# Reading a nanobody interface on an archaeal protein

The target is a metallo-beta-lactamase domain-containing protein from a Candidatus Bathyarchaeota archaeon, and the sequence here may be just one domain of it. The site is a patch of strand and loop with a little helix at its edge.

Target: MSIENVYPIQFNRVKVTLLKCNNKLILVDTGMNIDDADIILHYAKHSLNMPLEKYGEVCIITHSHRDHIGGLKRLKEKCGFKIASHIDEAEKIALDTGFTVDLKLKDREFLPGCGGIQIIHVPGHTAGNVCLYIQNEALLILGDTLFADEEGNLSPPPEHYSVNPEMSKKELKRLWELDFDKIIVSHGKDTLTGAKKKFQLMMERIK

Starting nanobody: EVQLVESGGGLVQAGGSLRLSCVASGIDISTADMAWYRQPPGNERDWVATIQKGKLYYADSVKGRFTVSRDNAKNTLYLQMNSLEPEDTATYYCWDMLNNIWGQGTLVTVSS

Predicted starting complex, target first:
Amino acid sequence: MSIENVYPIQFNRVKVTLLKCNNKLILVDTGMNIDDADIILHYAKHSLNMPLEKYGEVCIITHSHRDHIGGLKRLKEKCGFKIASHIDEAEKIALDTGFTVDLKLKDREFLPGCGGIQIIHVPGHTAGNVCLYIQNEALLILGDTLFADEEGNLSPPPEHYSVNPEMSKKELKRLWELDFDKIIVSHGKDTLTGAKKKFQLMMERIK
Amino acid sequence: EVQLVESGGGLVQAGGSLRLSCVASGIDISTADMAWYRQPPGNERDWVATIQKGKLYYADSVKGRFTVSRDNAKNTLYLQMNSLEPEDTATYYCWDMLNNIWGQGTLVTVSS
């Protein structure tokens, strides 16, 4: 089962997502390197017939780890999209990529597009780690907030990848009240139906 | 066809109040997912408030001072702005989230 207008792109270690909304593209994360960036450009141009150079409106960075920002410099050299991230990620993104974050977001803020993209701040993995909630699609794009295995079973990210693993687990409660049925993870298998139940089972397991 | 027309902006002194209106046509405001944004002079458009599926969300900078409401008989969305500060100076826009339609905006200037 697929979600119309949502296009995950799988690389070796990470998945990024293109959102097609209102005849524009929104990119969520940029992969690890130049090769990943070139794959994103190719996919938009040839698979979607929407070159990112022309149709890219905003790139949302879920957090500042290398496998999420590594393609940003290459993409910005070719594209005029605005860069969005949580305000607590903006300094590191600028230092590591050389590009200033245009849209510094806070918890619960809405970005235009896709019927409204709500920013859910779930700190711990990084200080400014976010999920994206698209309520009209019942979709939660998790970034690294949770990992999934090959069967879609959820877990917190490995603790050594997180600045504050205790906080990241505690703050998962912010997702409990959201009405979602679908999730996309950066690492592992997506769940396109019944995602809330998988989340709830994971929350019971990590008590 | 959806159209949104904002009004109610103007010049007000700090500490004052204004109520902005967004009159809708082509949609039913009583059930629509709507938002208010503002664009300060020379800056990016900032999120102010959202009503989505009956729930209200406010930016931290306006919580407790701004209130979203609707008058379903007039098909109108309101933004009540109290305790205004010079930092609230901006052009205010309403946005129909599902249809991706914006109004043309109404200017609010808050003098110190």

Numbering runs sequentially along each chain, with no antibody scheme. Every structure and binding effect here is a computational prediction, not a measurement. Each mutant makes one replacement in the working design, the best so far, and is compared with it.

## The CDRs around the target's F110

T50D, applied to this binder, is predicted to yield a far looser binder of the target. T50, in CDR2, rests against the target's F110, whereas the aspartate mutant has no reliable pose. A charge beside that greasy ring probably gives up water and finds no partner in return.

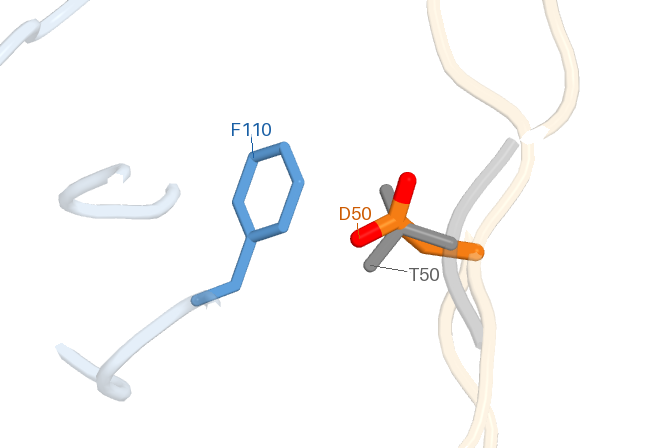
T50D laid onto the earlier pose beside target F110, with the old side chain gray, the new one orange and the target blue. In every panel, a dashed line is a polar contact in that particular model; the discussion ignores those that don't recur across predictions.

If the binder takes on N100Y, its engagement with the target will likely be impaired. N100, in CDR3, touches the target's N22. Tyrosine keeps that contact, reaches target G113 and hydrogen bonds to the backbone of target C114. Elsewhere, binder Q52 gains a hydrogen bond to the target's G115 backbone, while binder W95 loses target G116. The contacts don't readily explain the decline, but they show that touching more is not always better.

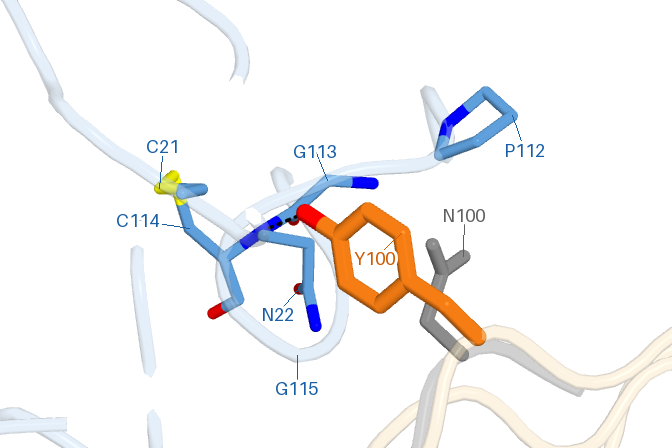
N100Y with target N22 and the stretch from P112 to G115.

The M97A variant is one to drop, with much worse predicted binding. This CDR3 methionine lies against the target's F110 and G115, and with alanine no convincing complex emerges. A lone methyl group is probably too short to fill the space beside the ring.

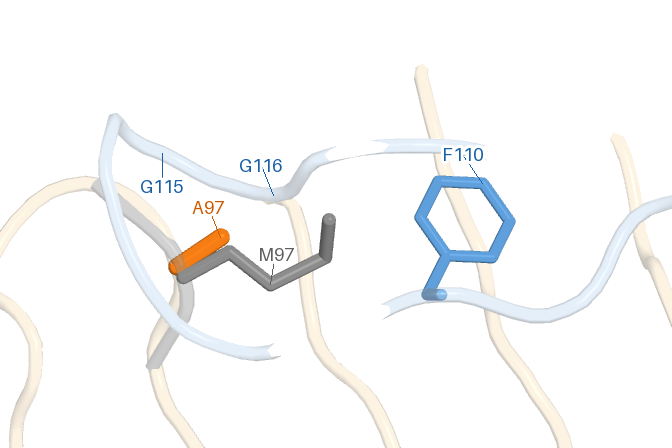
M97A laid onto the earlier pose, with target F110, G115 and G116.

Q52I is expected to yield a far looser binder. In CDR2, Q52 spans the target's F110 and Q135, but the isoleucine mutant settles into no dependable position. Isoleucine is shorter, branches near the backbone and has no polar tip, so it may suit this partly polar spot poorly.

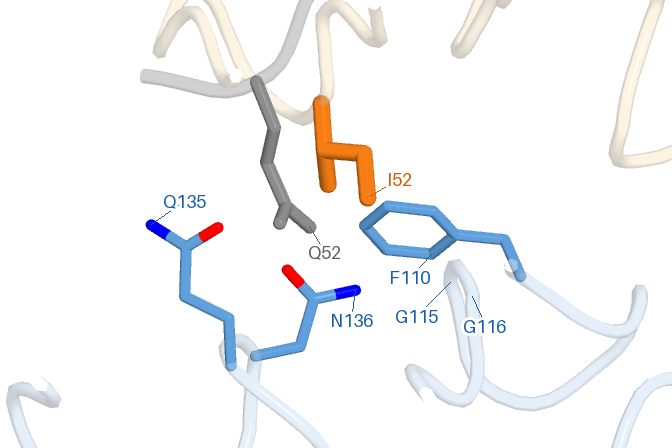
Q52I with target F110, G115, G116, Q135 and N136.

## The CDR3 edge and the framework

With N100D, engagement will likely be enhanced. The asparagine's contact with target N22 disappears, and aspartate finds no steady partner. Instead, the whole nanobody shifts. In its framework, Y37 gains a hydrogen bond to target E109 and D46 a salt bridge to target K106. Meanwhile binder Y37 leaves target P112, binder W47 leaves target F110, and binder E44 loses its bridge to target K82.

The benefit may come from this new seating, since the aspartate makes no lasting contact itself. D100 joins the working design.

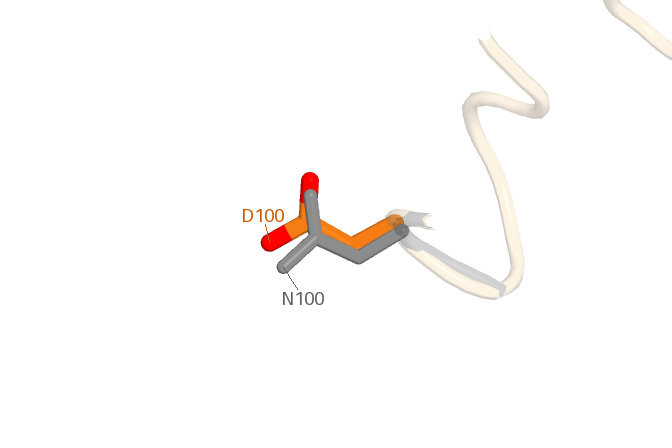
N100D with the old binder laid onto the new pose, and no target residue near enough to draw.

## CDR2 and CDR3 along the target strand

The Y57I variant is predicted to bind much worse and is dropped. Y57, in CDR2, now lies across the target's R108, F110 and Q118, while isoleucine leaves the pose uncertain. A broad, flat ring can cover neighbors that a compact, branched group probably cannot.

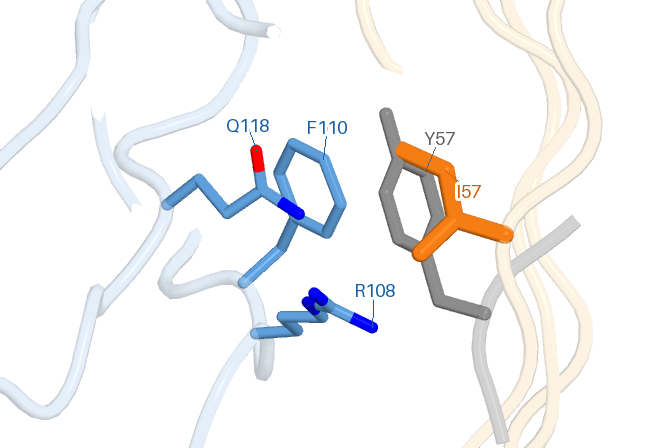
Y57I with target R108, F110 and Q118.

Y57T yields a looser binder in the model. Threonine loses the target's R108 and only grazes its F110 and Q118. The nanobody shifts, giving up the Y37 hydrogen bond and D46 salt bridge, and its Q52 leaves target F110. Binder Y37 returns to target P112, and binder E44 returns to target K82 and also touches L103. The tyrosine ring seems to help hold the newer seating.

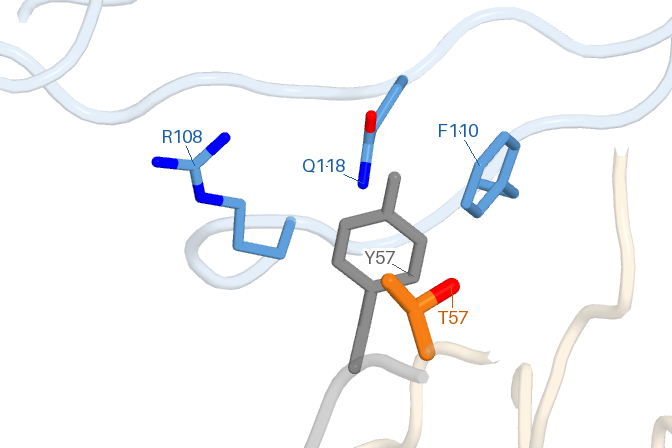
Y57T with target R108, F110 and Q118.

If the binder takes on M97L, its engagement will likely be enhanced. In the current pose, methionine and leucine both contact the target's F110. The new contacts lie elsewhere: binder Q52 hydrogen bonds to target Q135, and binder D100 meets target P112. Leucine keeps hydrophobic bulk with less flexibility, which may settle the surrounding loops. L97 is carried forward alongside D100.

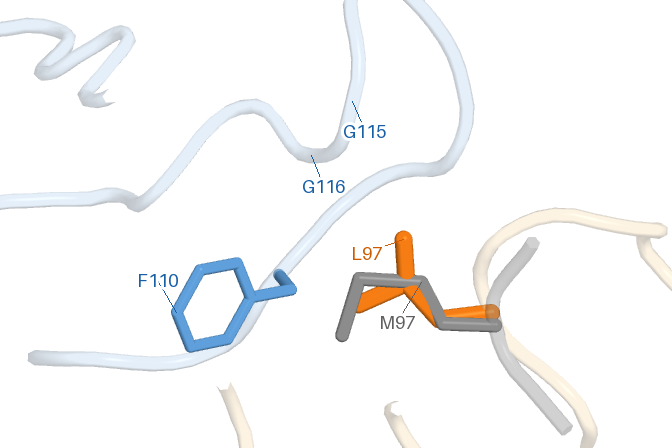
M97L with target F110, G115 and G116.

The Y57L variant is another to drop, with far weaker predicted binding. Tyrosine's contacts with target R108, F110 and Q118 give way to an unresolved pose. Leucine is greasy but not flat, so hydrophobicity alone appears insufficient here.

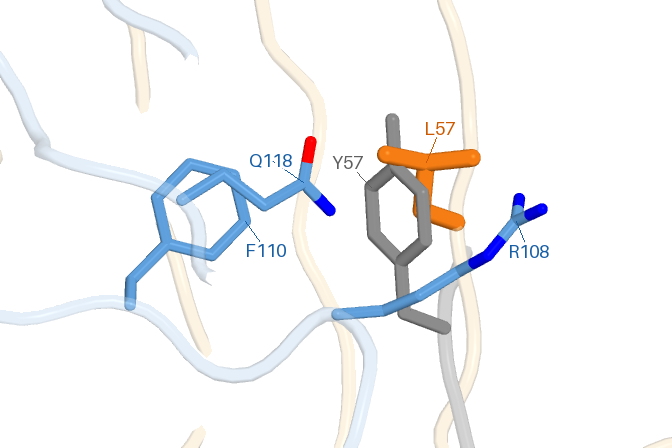
Y57L with target R108, F110 and Q118.

Y57F is predicted to yield a binder roughly equivalent to the working design. Phenylalanine meets the target's R108, F110 and Q118 just as tyrosine does, suggesting that the ring does the work and the hydroxyl adds little. With nothing gained, Y57 stays.

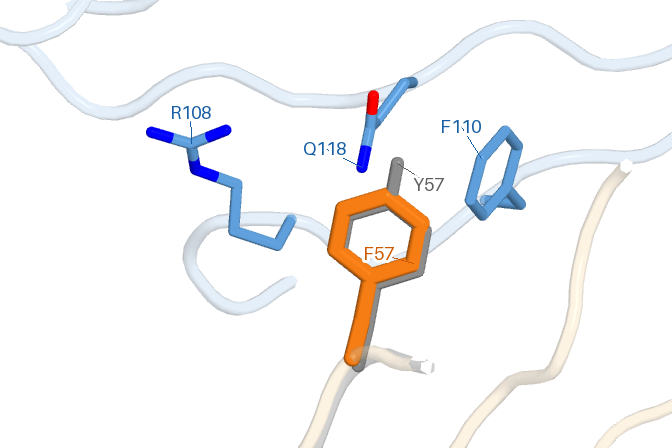
Y57F with target R108, F110 and Q118.

## CDR2 between the target's loop and strand

If the binder takes on Q52Y, its engagement will likely be enhanced. Glutamine touches the target's F110 and hydrogen bonds to its Q135. Tyrosine trades that bond for one to the backbone of target G115, and lies against F110, G115 and Q135. Glycine has no side chain to shield its backbone, so a ring can approach closely. Reach and a polar tip, both missing in isoleucine, plausibly matter here. Y52 joins L97 and D100 in the working design.

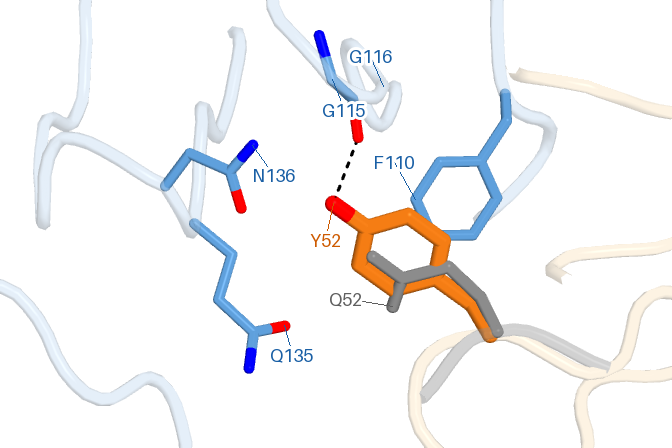
Q52Y with target F110, G115, G116, Q135 and N136.

The Y57F variant, now with Y52 in place, shows no real gain or loss in predicted binding. Either ring covers the target's R108, F110 and Q118, so the hydroxyl still looks dispensable. The working design keeps Y57.

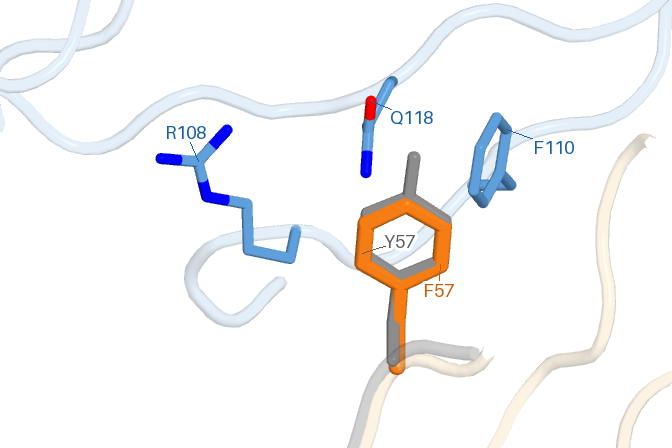
Y57F in the Y52 background, with target R108, F110 and Q118.

Y57Q, applied to this binder, is expected to loosen binding. Glutamine still touches the target's R108 and forms a hydrogen bond to its Q118, but it loses F110, which binder W95 now contacts. That bond apparently cannot make up for the missing aromatic surface.

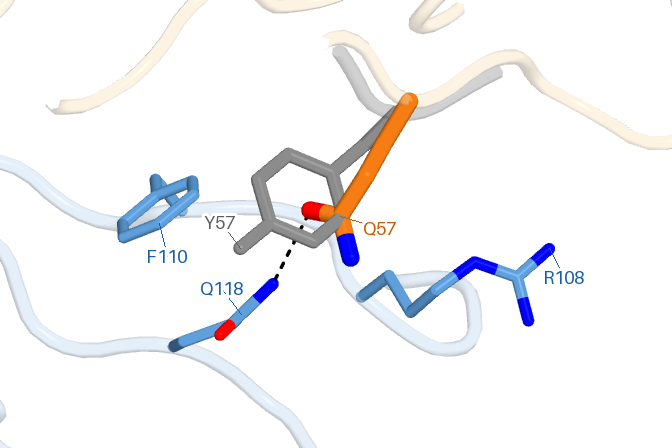
Y57Q with target R108, F110 and Q118.

## Positions 97 and 50 beside the target's ring

With L97R, engagement will likely be severely impaired. The CDR3 leucine sits against the target's F110, whereas the arginine mutant has no credible docked position. Arginine can pair with aromatic rings, but its length and charge probably fit badly in a space that accepts leucine and methionine.

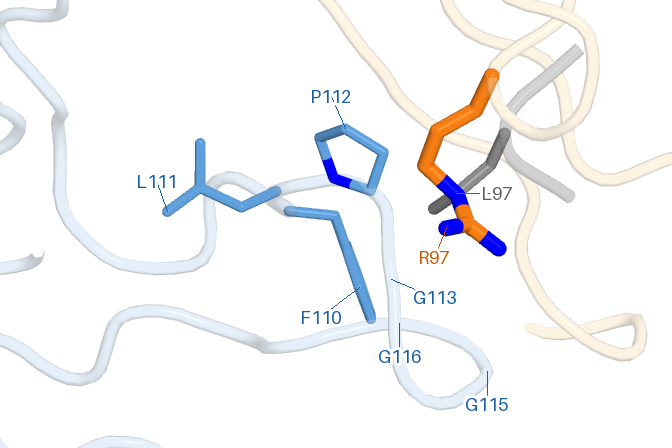
L97R with target F110 through G113, G115 and G116.

The T50I variant is predicted to bind far worse and is dropped. Isoleucine touches the target's F110 as threonine does, but binder Y57 loses target F110 and Q118. The extra bulk may crowd that CDR2 neighbor out of place, though the lost hydroxyl could also matter.

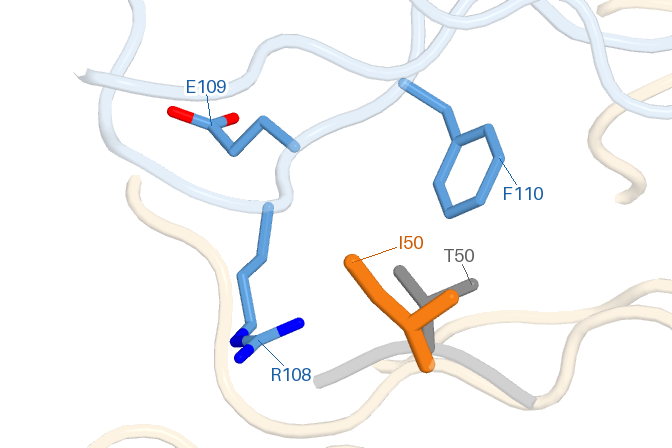
T50I with target R108, E109 and F110.

## The assembled interface

The best design carries Q52Y, M97L and N100D. It is predicted to bind far better than the starting nanobody, and its interface is modelled with confidence.

Final nanobody: EVQLVESGGGLVQAGGSLRLSCVASGIDISTADMAWYRQPPGNERDWVATIYKGKLYYADSVKGRFTVSRDNAKNTLYLQMNSLEPEDTATYYCWDLLNDIWGQGTLVTVSS

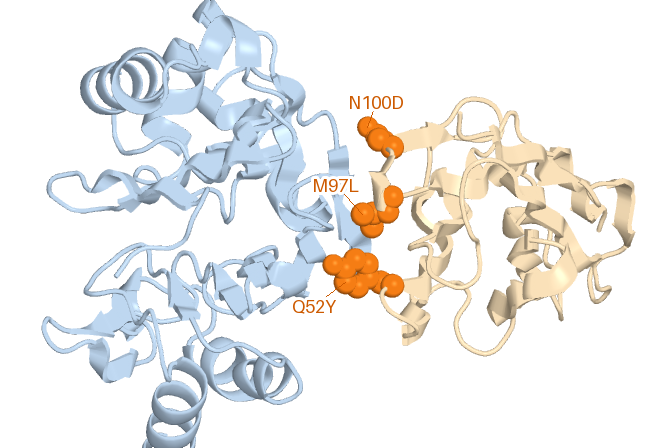
The final complex, with the target pale blue, the binder pale orange and the replaced side chains as orange spheres.

## What this target wants

The predictions favor a binder that surrounds the target's F110, here with positions 50, 52, 57 and 97. Position 50 does best with small, uncharged threonine. Position 52 favors tyrosine, long enough to reach target Q135 and able to bond to the target's G115 backbone. Position 57 needs an aromatic ring, tyrosine or phenylalanine, across target R108, F110 and Q118. Position 97 prefers a medium-sized hydrophobic side chain, leucine over methionine.

Around this core, binder Y37 hydrogen bonds to target E109, W47 lies against target R108 and E109, and W95 against target P112. Binder E44 and D46 form salt bridges with target K104 and K106, and binder K53 hydrogen bonds to target N136. None of these was varied, so their individual importance is untested. Aspartate is favored at binder position 100, perhaps through its effect on the pose, even though it ends up near the like charge of target E57.

The predictions argue against aspartate at 50 or arginine at 97, both of which bring charge to the target's F110. They also disfavor isoleucine at 50 or 52, alanine at 97, tyrosine at 100, and every nonaromatic side chain tried at 57.